Scientist: The target is Replication factor A protein 3 from Asteraceae: MDTQNPAVLVNGDLLRNYVGTRVRTVIQVVRPDAGGLTGRSTDEKQIVVKGTLPSPLTTFVEVIGVADTAQSIRAEIVTNFGDAFDTNNFNQLCQLANGDYRHLFI

The starting antibody Fv, numbered sequentially along each chain, is: VH: EVQLVQSGAEVKKPGSSVKVSCKASGGTLSKHFVSWVRQAPGQGLEWMGGIIASMGLINYAQKFQGRVTITADESTSTAYMELSSLRSEDTAVYYCARDSGKTTALEIWGQGTLVTVSS VL: NFMLTQPHSVSESPGKTVTISCTRSSGRLESRLLYWYQQRPGSAPTTVIYRGDKRPSGVPDRFSGSIDSSSNSASLTISGLKTEDEADYYCQSFEIIVFAEVFGGGTKLTVL

Predicted starting complex, target first:
Amino acid sequence: MDTQNPAVLVNGDLLRNYVGTRVRTVIQVVRPDAGGLTGRSTDEKQIVVKGTLPSPLTTFVEVIGVADTAQSIRAEIVTNFGDAFDTNNFNQLCQLANGDYRHLFI
Amino acid sequence: EVQLVQSGAEVKKPGSSVKVSCKASGGTLSKHFVSWVRQAPGQGLEWMGGIIASMGLINYAQKFQGRVTITADESTSTAYMELSSLRSEDTAVYYCARDSGKTTALEIWGQGTLVTVSS
Amino acid sequence: NFMLTQPHSVSESPGKTVTISCTRSSGRLESRLLYWYQQRPGSAPTTVIYRGDKRPSGVPDRFSGSIDSSSNSASLTISGLKTEDEADYYCQSFEIIVFAEVFGGGTKLTVL
């Protein structure tokens, strides 16, 4: 068993490349629902998150979990991150983490 | 062997600005995360912000947003931190630090720059 | 963002063992993003543990690190304490989604 399997930093566009893999992302909550929430990735894709949510929810959450599909994540942990978040900065970080600068993210 | 050499100590008046330099020798700052960390007398380490110069990616700690400016000159392998609107509580030793190239750990630290803010 | 909480001070006698805790307030503490620094008066910090439990070259093997996921905390353990171990110790982690560093408040170790 992997002793530490780092979650790959992704946004909505990148999620499709990591189905079956542990990912880390930021989701803007649109609505909570039974079994999780529906939200929007930092690059404006609809993402369904399945799992236990913190209560109360903030507008932005960090999600660590396994990508079920190109549009859904089975969450291991969901953490509140407040009501303001720099989505453009995060999209830039995702590009770095999946390119030549990945040593800074693993 | 990479070393970070910082500019010398400064004495400043309240309301002024200070700009501290951090030069890499025996290596580069390109493709590295360079952080600025300060320590007031008798206090703990406080992260101010950092930069990945080759990407133009700059992040500031919320406490310093609006007063701190972090830049880098890749041609001279030098990072800079400028803190404006200085107050007496800004009296501290200011460190630059760089990652090793293998992890996010800050393994290479400059010697520190004492900035004293007094009337 | 999260905070890292450390005891303000710990003390122990030479030859004994001390443990310094570091607790993350929210979100999961990840060993690969957890570091310990030693700082002596008048000097820059130096790394004594990286990635939760690994020692840099030159750090004595009496320094060890561990993670307890149930308490969401890390520990720095120093066995066979020496008077030279008297220093301030900081844990540090990284909030990766904003690429920001988070330091613990620091712990003063007194060897008496």

What does the site look like?

Colleague: Binder residues carry VH or VL; the rest are the target's. VL CDR3 covers a hydrophobic patch around Phe81, Phe85 and Phe90, VL CDR1 lies by Arg24, and the VH loops meet Tyr101 and Leu104. All structures and outcomes here are computed, not measured.

Scientist: VH Asp99 packs against Leu104, VH Lys102 grazes His103, and VL Arg28 pairs with Glu76 and touches Ile77. What does VH D99V/K102L with VL R28E do?

Colleague: It badly underperforms the starting parent sequence in silico. Neither new VH residue holds a contact, and VL Glu28 only brushes Asp2, Thr3 and Arg22. Lost packing may be responsible.

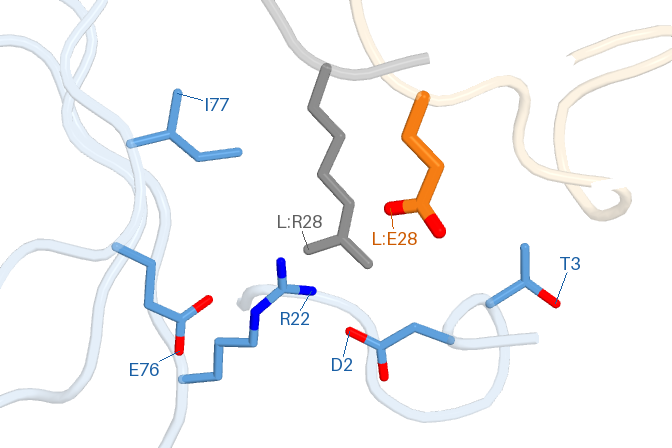
VL R28E near Arg22, Glu76 and Ile77, with the old side chain gray, the new orange and target residues blue. Only one of the repeated predictions is pictured each time, with dashes for its possible hydrogen bonds; the text counts only contacts that most of the models share.

Scientist: And VH N59P/D99L with VL E95M? VH Asn59 skims Asn89, VH Asp99 meets Leu104, and VL Glu95 touches Phe81 near the like-charged Glu62.

Colleague: That is predicted to be very harmful. VH Leu99 engages Tyr101, but the pose shifts and VL Met95 loses contact, perhaps outweighing any relief of repulsion.

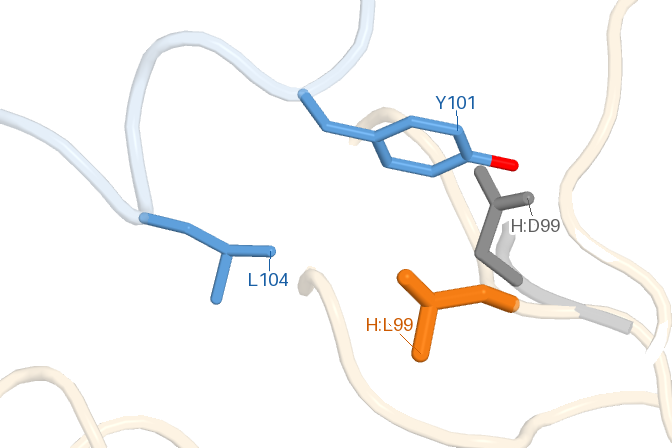
VH D99L with Tyr101 and Leu104, the old binder laid onto the new pose.

Scientist: VH Gly101 just reaches His103. What about VH G101Y?

Colleague: In silico it underperforms by far, with no reliable pose. The loop may need glycine's small size or flexibility.

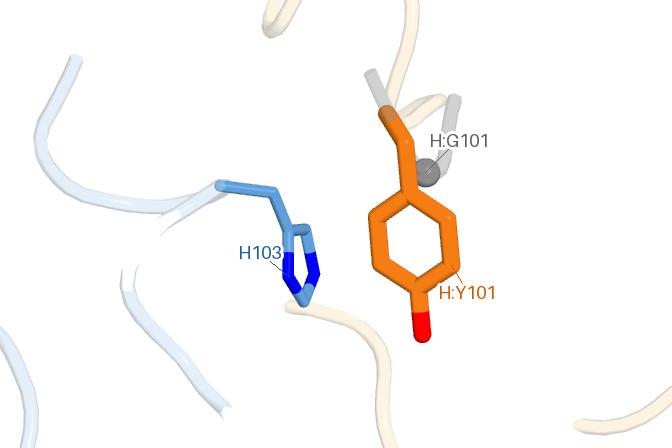
VH G101Y beside His103, overlaid on the parent's pose.

Scientist: VL R28F/E30N replaces the salt-bridge partners of Glu76 and Arg24, respectively. How does it fare?

Colleague: The pair is predicted to do great harm. VL Phe28 rests against Met1 and Ile77, but VL Asn30 finds no lasting partner. Losing that acid probably hurts, although VL Glu95 now pairs with Arg24.

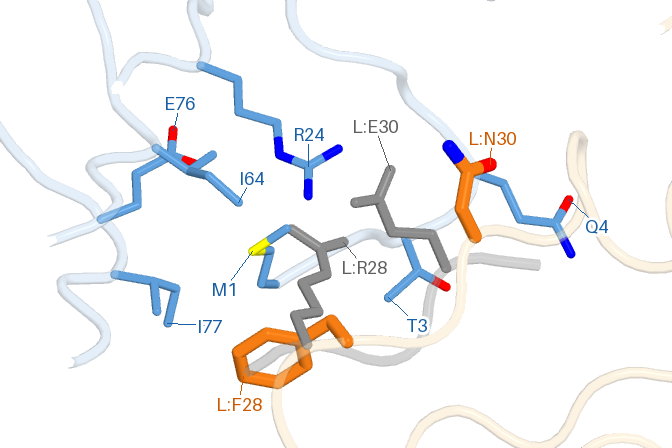
VL R28F/E30N with Met1, Arg24, Glu76 and Ile77.

Scientist: Consider VH F33Y/M55V with VL I97F. VH Phe33 brushes Leu104, VH Met55 covers Leu96 and Tyr101, and VL Ile97 nestles among Val26, Phe81, Phe85 and Phe90.

Colleague: This mutant underperforms severely in silico and cannot be placed with confidence. Phenylalanine might overfill the VL Ile97 pocket, but no mutation is isolated.

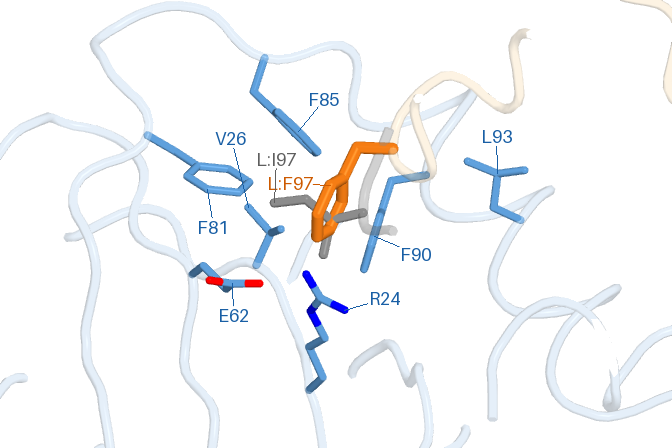
VL I97F among Val26, Phe81, Phe85 and Phe90.

Scientist: VH Ile52 contacts Tyr101 and Leu104, and VH Ser54 hydrogen-bonds to Tyr101. What happens with VH I52Y/S54W?

Colleague: It is predicted to be highly harmful. No dependable pose emerges, possibly because the large rings crowd Tyr101.

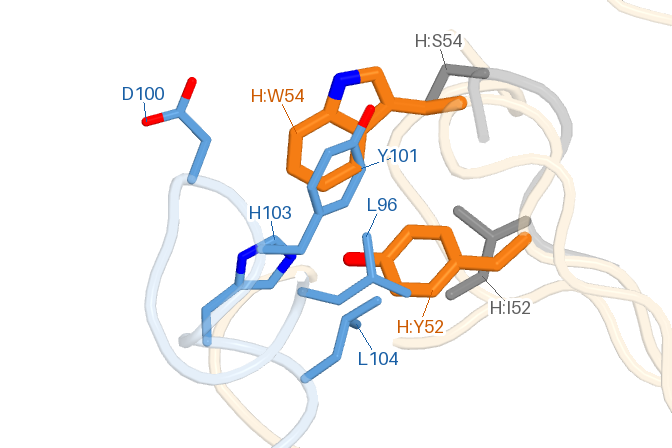
VH I52Y/S54W near Tyr101 and Leu104, overlaid on the parent's pose.

Scientist: What of VL R28I/S31T? VL Arg28 holds Glu76 and Ile77, while VL Ser31 has no stable contact.

Colleague: It outperforms in silico and becomes the parent sequence. VL Ile28 gives up the salt bridge and packs against Met1 and Ile77. VL Thr31 hydrogen-bonds to Thr3, including backbone to backbone, and touches Gln4. Either mutation could help secure the target's N-terminus.

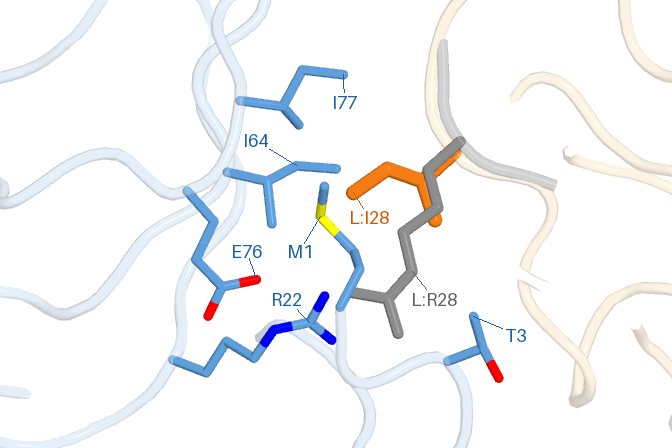
VL R28I with Met1, Glu76 and Ile77.

Scientist: VL Arg32 touches Pro6 and bonds to the Phe105 backbone, close to Arg24. How does VL R32Y compare?

Colleague: It is predicted to be helpful and is carried forward. Tyrosine packs against Pro6 and Ile106, pairs backbones with Thr3 and hydrogen-bonds to Arg24, plausibly turning charge repulsion into attraction. Elsewhere, VH Lys31 gains a salt bridge to Asp100.

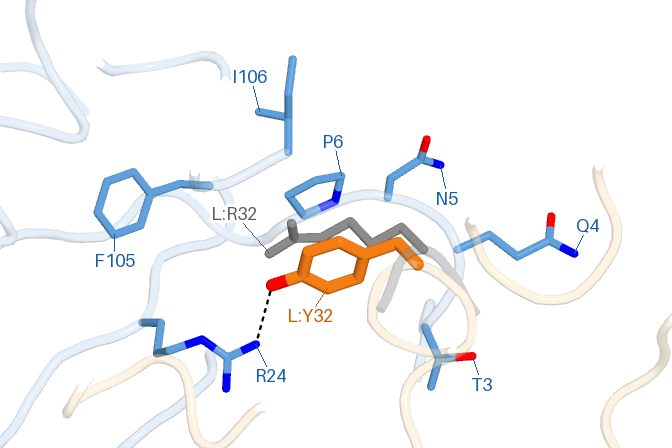
VL R32Y with Thr3, Pro6, Arg24 and Ile106.

Scientist: VL Glu30 now lies against Met1 and Thr3 while pairing with Arg24. What about VL E30D?

Colleague: It greatly underperforms the parent sequence in silico. Aspartate keeps the salt bridge but loses the packing, and VH Lys31 lets go of Asp100. Glutamate's extra length seems to matter, since the charge is unchanged.

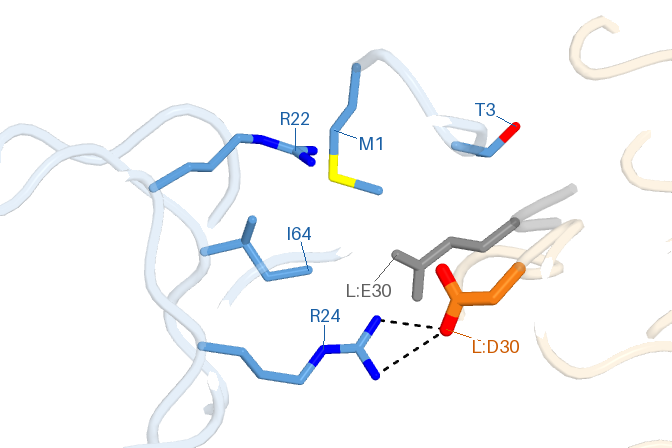
VL E30D with Met1, Thr3 and Arg24.

Scientist: And VL Y32F/E95D, where the tyrosine bonds to Arg24 and the glutamate leans on Phe81?

Colleague: Together they are predicted to be very harmful. VL Phe32 still packs but lacks the hydroxyl for Arg24, and the shorter VL Asp95 hardly reaches Phe81. Both losses may contribute.

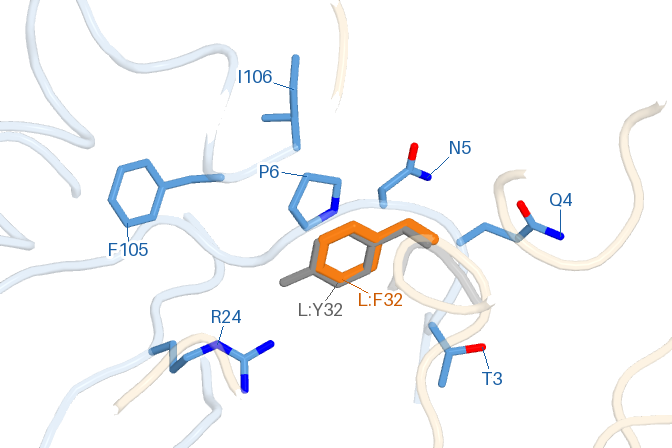
VL Y32F with Pro6, Arg24 and Ile106.

Scientist: Suppose VL Y32F comes with VH F33L/N59Y. VL Tyr32 contacts Arg24 and Ile106, VH Phe33 now rests on Leu104, and VH Asn59 skims Asn89.

Colleague: That mutant underperforms in silico. VH Leu33 retains Leu104, and VH Tyr59 bonds to Asn89 and meets Leu93. VL Phe32 loses Arg24 and Ile106, which may outweigh those additions.

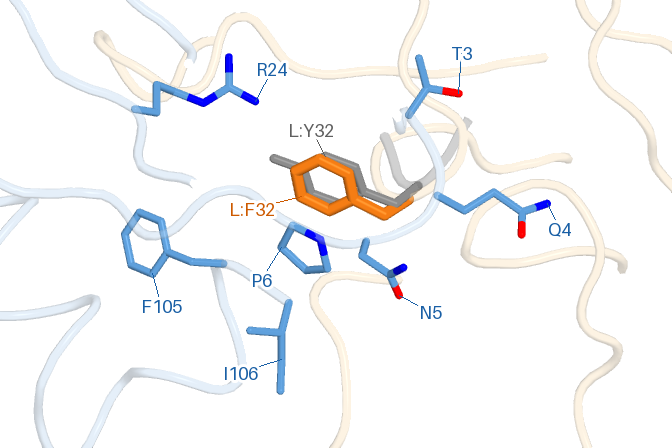
VL Y32F beside Thr3, Arg24 and Ile106.

Scientist: How about VH M55V with VL T31S/F99L? VH Met55 covers Leu96 and Tyr101, VL Thr31 holds Thr3 and Gln4, and VL Phe99 meets Leu93, Leu104 and Phe105.

Colleague: The combination is predicted to be helpful and becomes the parent sequence. VH Val55 keeps its packing and adds a backbone hydrogen bond to Gln92. VL Ser31 hydrogen-bonds to both Thr3 and Gln4, and VL Leu99 retains Leu93 and Phe105. Smaller side chains may let the loops settle closer, though none can be credited alone.

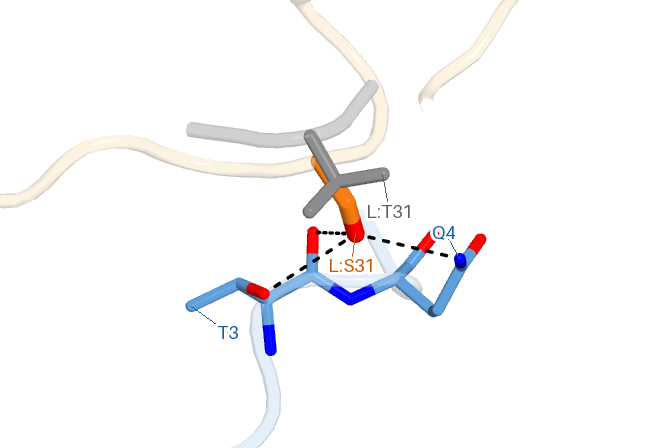
VL T31S with Thr3 and Gln4.

Scientist: VL Gly27 grazes Ile77 and Thr79, VL Glu30 bridges Arg22 and Arg24, and VL Arg51 bonds to the Ile106 backbone. What does VL G27L/E30Y/R51Y give?

Colleague: It underperforms by a wide margin in silico. VL Leu27 reaches Thr79 and Phe81, and VL Tyr30 meets Thr3 and Ile64, but VL Tyr51 scarcely contacts Ile106. The new packing apparently cannot replace the salt bridges and hydrogen bond.

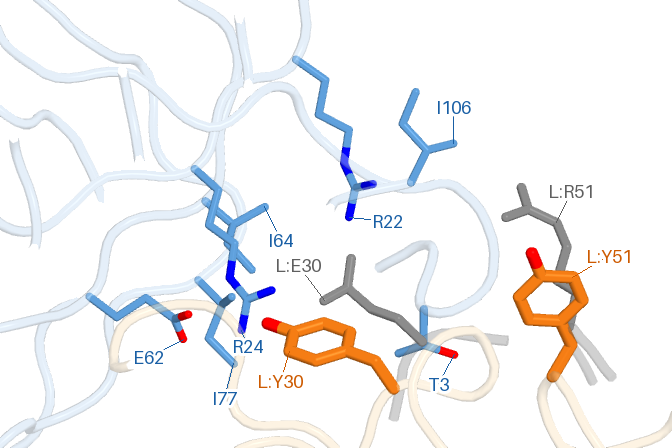
VL E30Y/R51Y with Arg22, Arg24, Ile64 and Ile106.

Scientist: And VL S31D/Y32R/I97A? The serine bonds to Thr3 and Gln4, the tyrosine to Arg24, and the isoleucine fills the hydrophobic pocket.

Colleague: The predicted harm is large. VL Asp31 merely rests on Thr3, VL Arg32 faces Arg24, and VL Ala97 keeps only Phe81 and Phe90. Lost hydrogen bonds, repulsion and an underfilled pocket could all contribute.

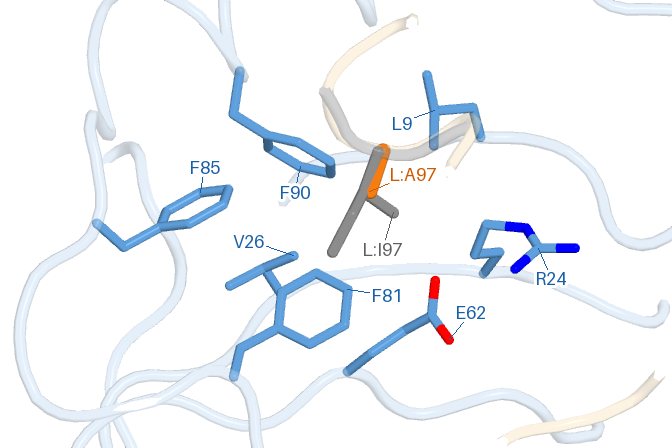
VL I97A among Val26, Phe81, Phe85 and Phe90.

Scientist: What about VL Y32R alone, replacing the ring that contacts Gln4, Pro6, Arg24 and Ile106?

Colleague: In silico, it underperforms the parent sequence. Arginine keeps Pro6 and bonds to the Ala7 and Phe105 backbones, but loses the Thr3 backbone pairing. Its charge beside Arg24 is probably unfavorable.

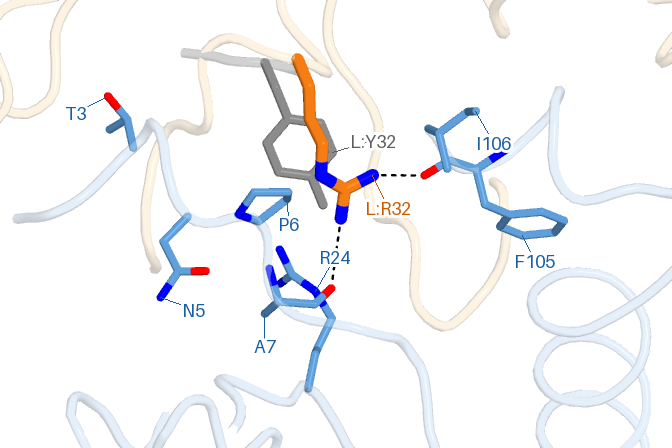
VL Y32R with Pro6, Ala7, Arg24 and Phe105.

Scientist: Take VL Y32R with VH F33L/V55M. VL Tyr32 bonds to Arg24, VH Phe33 touches Leu104, and VH Val55 covers Leu96 and Tyr101.

Colleague: This is predicted to be strongly harmful. VL Arg32 again sits by Arg24, VH Met55 keeps valine's contacts, and VH Leu33 loses Leu104. VH Lys31 also loses its Asp100 salt bridge, so a looser VH side may compound the repulsion.

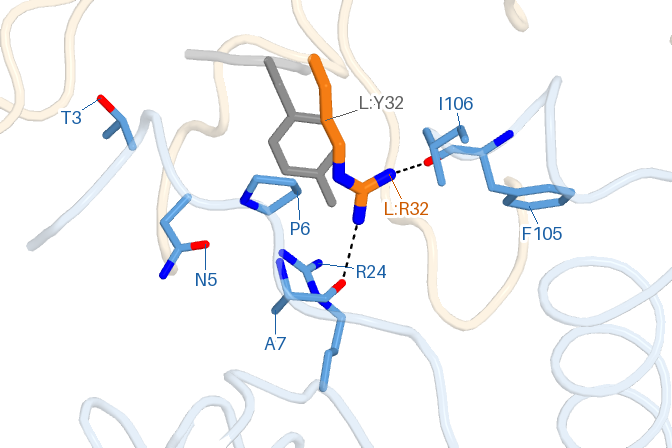
VL Y32R near Thr3, Ala7 and Arg24.

Scientist: How does VL Y32W/R51W/V98F fare? The tyrosine bonds to Arg24, the arginine to the Ile106 backbone, and the valine lies against Phe81 and Phe85.

Colleague: It underperforms heavily in silico. VL Trp32 spreads onto Asn5 and Phe105, VL Trp51 rests on Ile106, and VL Phe98 keeps valine's partners. The hydrogen bonds to Arg24 and Ile106 vanish, as do some from VL Ser31, suggesting that bulk substitutes poorly for them.

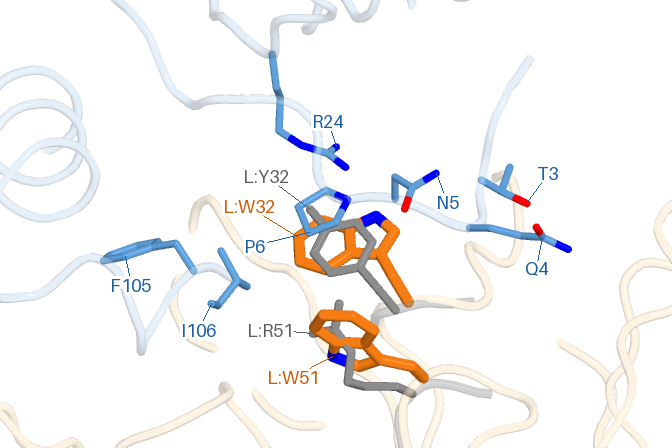
VL Y32W/R51W with Asn5, Arg24, Phe105 and Ile106.

Scientist: Which design ranks highest overall?

Colleague: The one with VH M55V and VL R28I/R32Y/F99L, with VL position 31 back at serine. It far outperforms the start in silico and has a confidently predicted interface: VH: EVQLVQSGAEVKKPGSSVKVSCKASGGTLSKHFVSWVRQAPGQGLEWMGGIIASVGLINYAQKFQGRVTITADESTSTAYMELSSLRSEDTAVYYCARDSGKTTALEIWGQGTLVTVSS VL: NFMLTQPHSVSESPGKTVTISCTRSSGILESYLLYWYQQRPGSAPTTVIYRGDKRPSGVPDRFSGSIDSSSNSASLTISGLKTEDEADYYCQSFEIIVLAEVFGGGTKLTVL

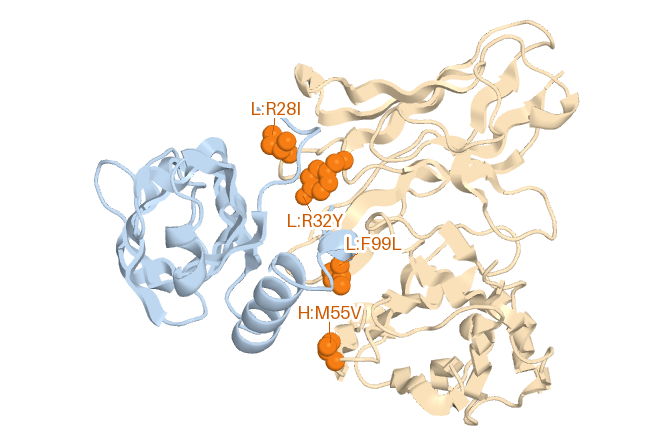
The final complex, target pale blue and binder pale orange, with side chains that differ from the start as orange spheres.

Scientist: So what does this target want from a binder?

Colleague: The predictions favor a VL CDR1 that holds both the target's N-terminus and Arg24. The clearest evidence supports a long acid at VL 30 and tyrosine at VL 32. Alongside them sit hydrophobic VL Ile28 and a small hydroxyl side chain at VL 31.

Less directly, they favor aliphatic residues at VL 96 to 99 over the phenylalanine-rich patch, and VL Arg51 bonding to the Ile106 backbone. Around Tyr101 and Leu104, they favor keeping VH Phe33, VH Asp99 and compact residues at VH 52, 54 and 55.

They argue against positive charge at VL 32, shortening or removing the acid at VL 30, and tyrosine at VH 101. Resizing VL Ile97 or adding rings at VH 52, VH 54 or VL 51 also looks unfavorable, though those changes appear only in combination.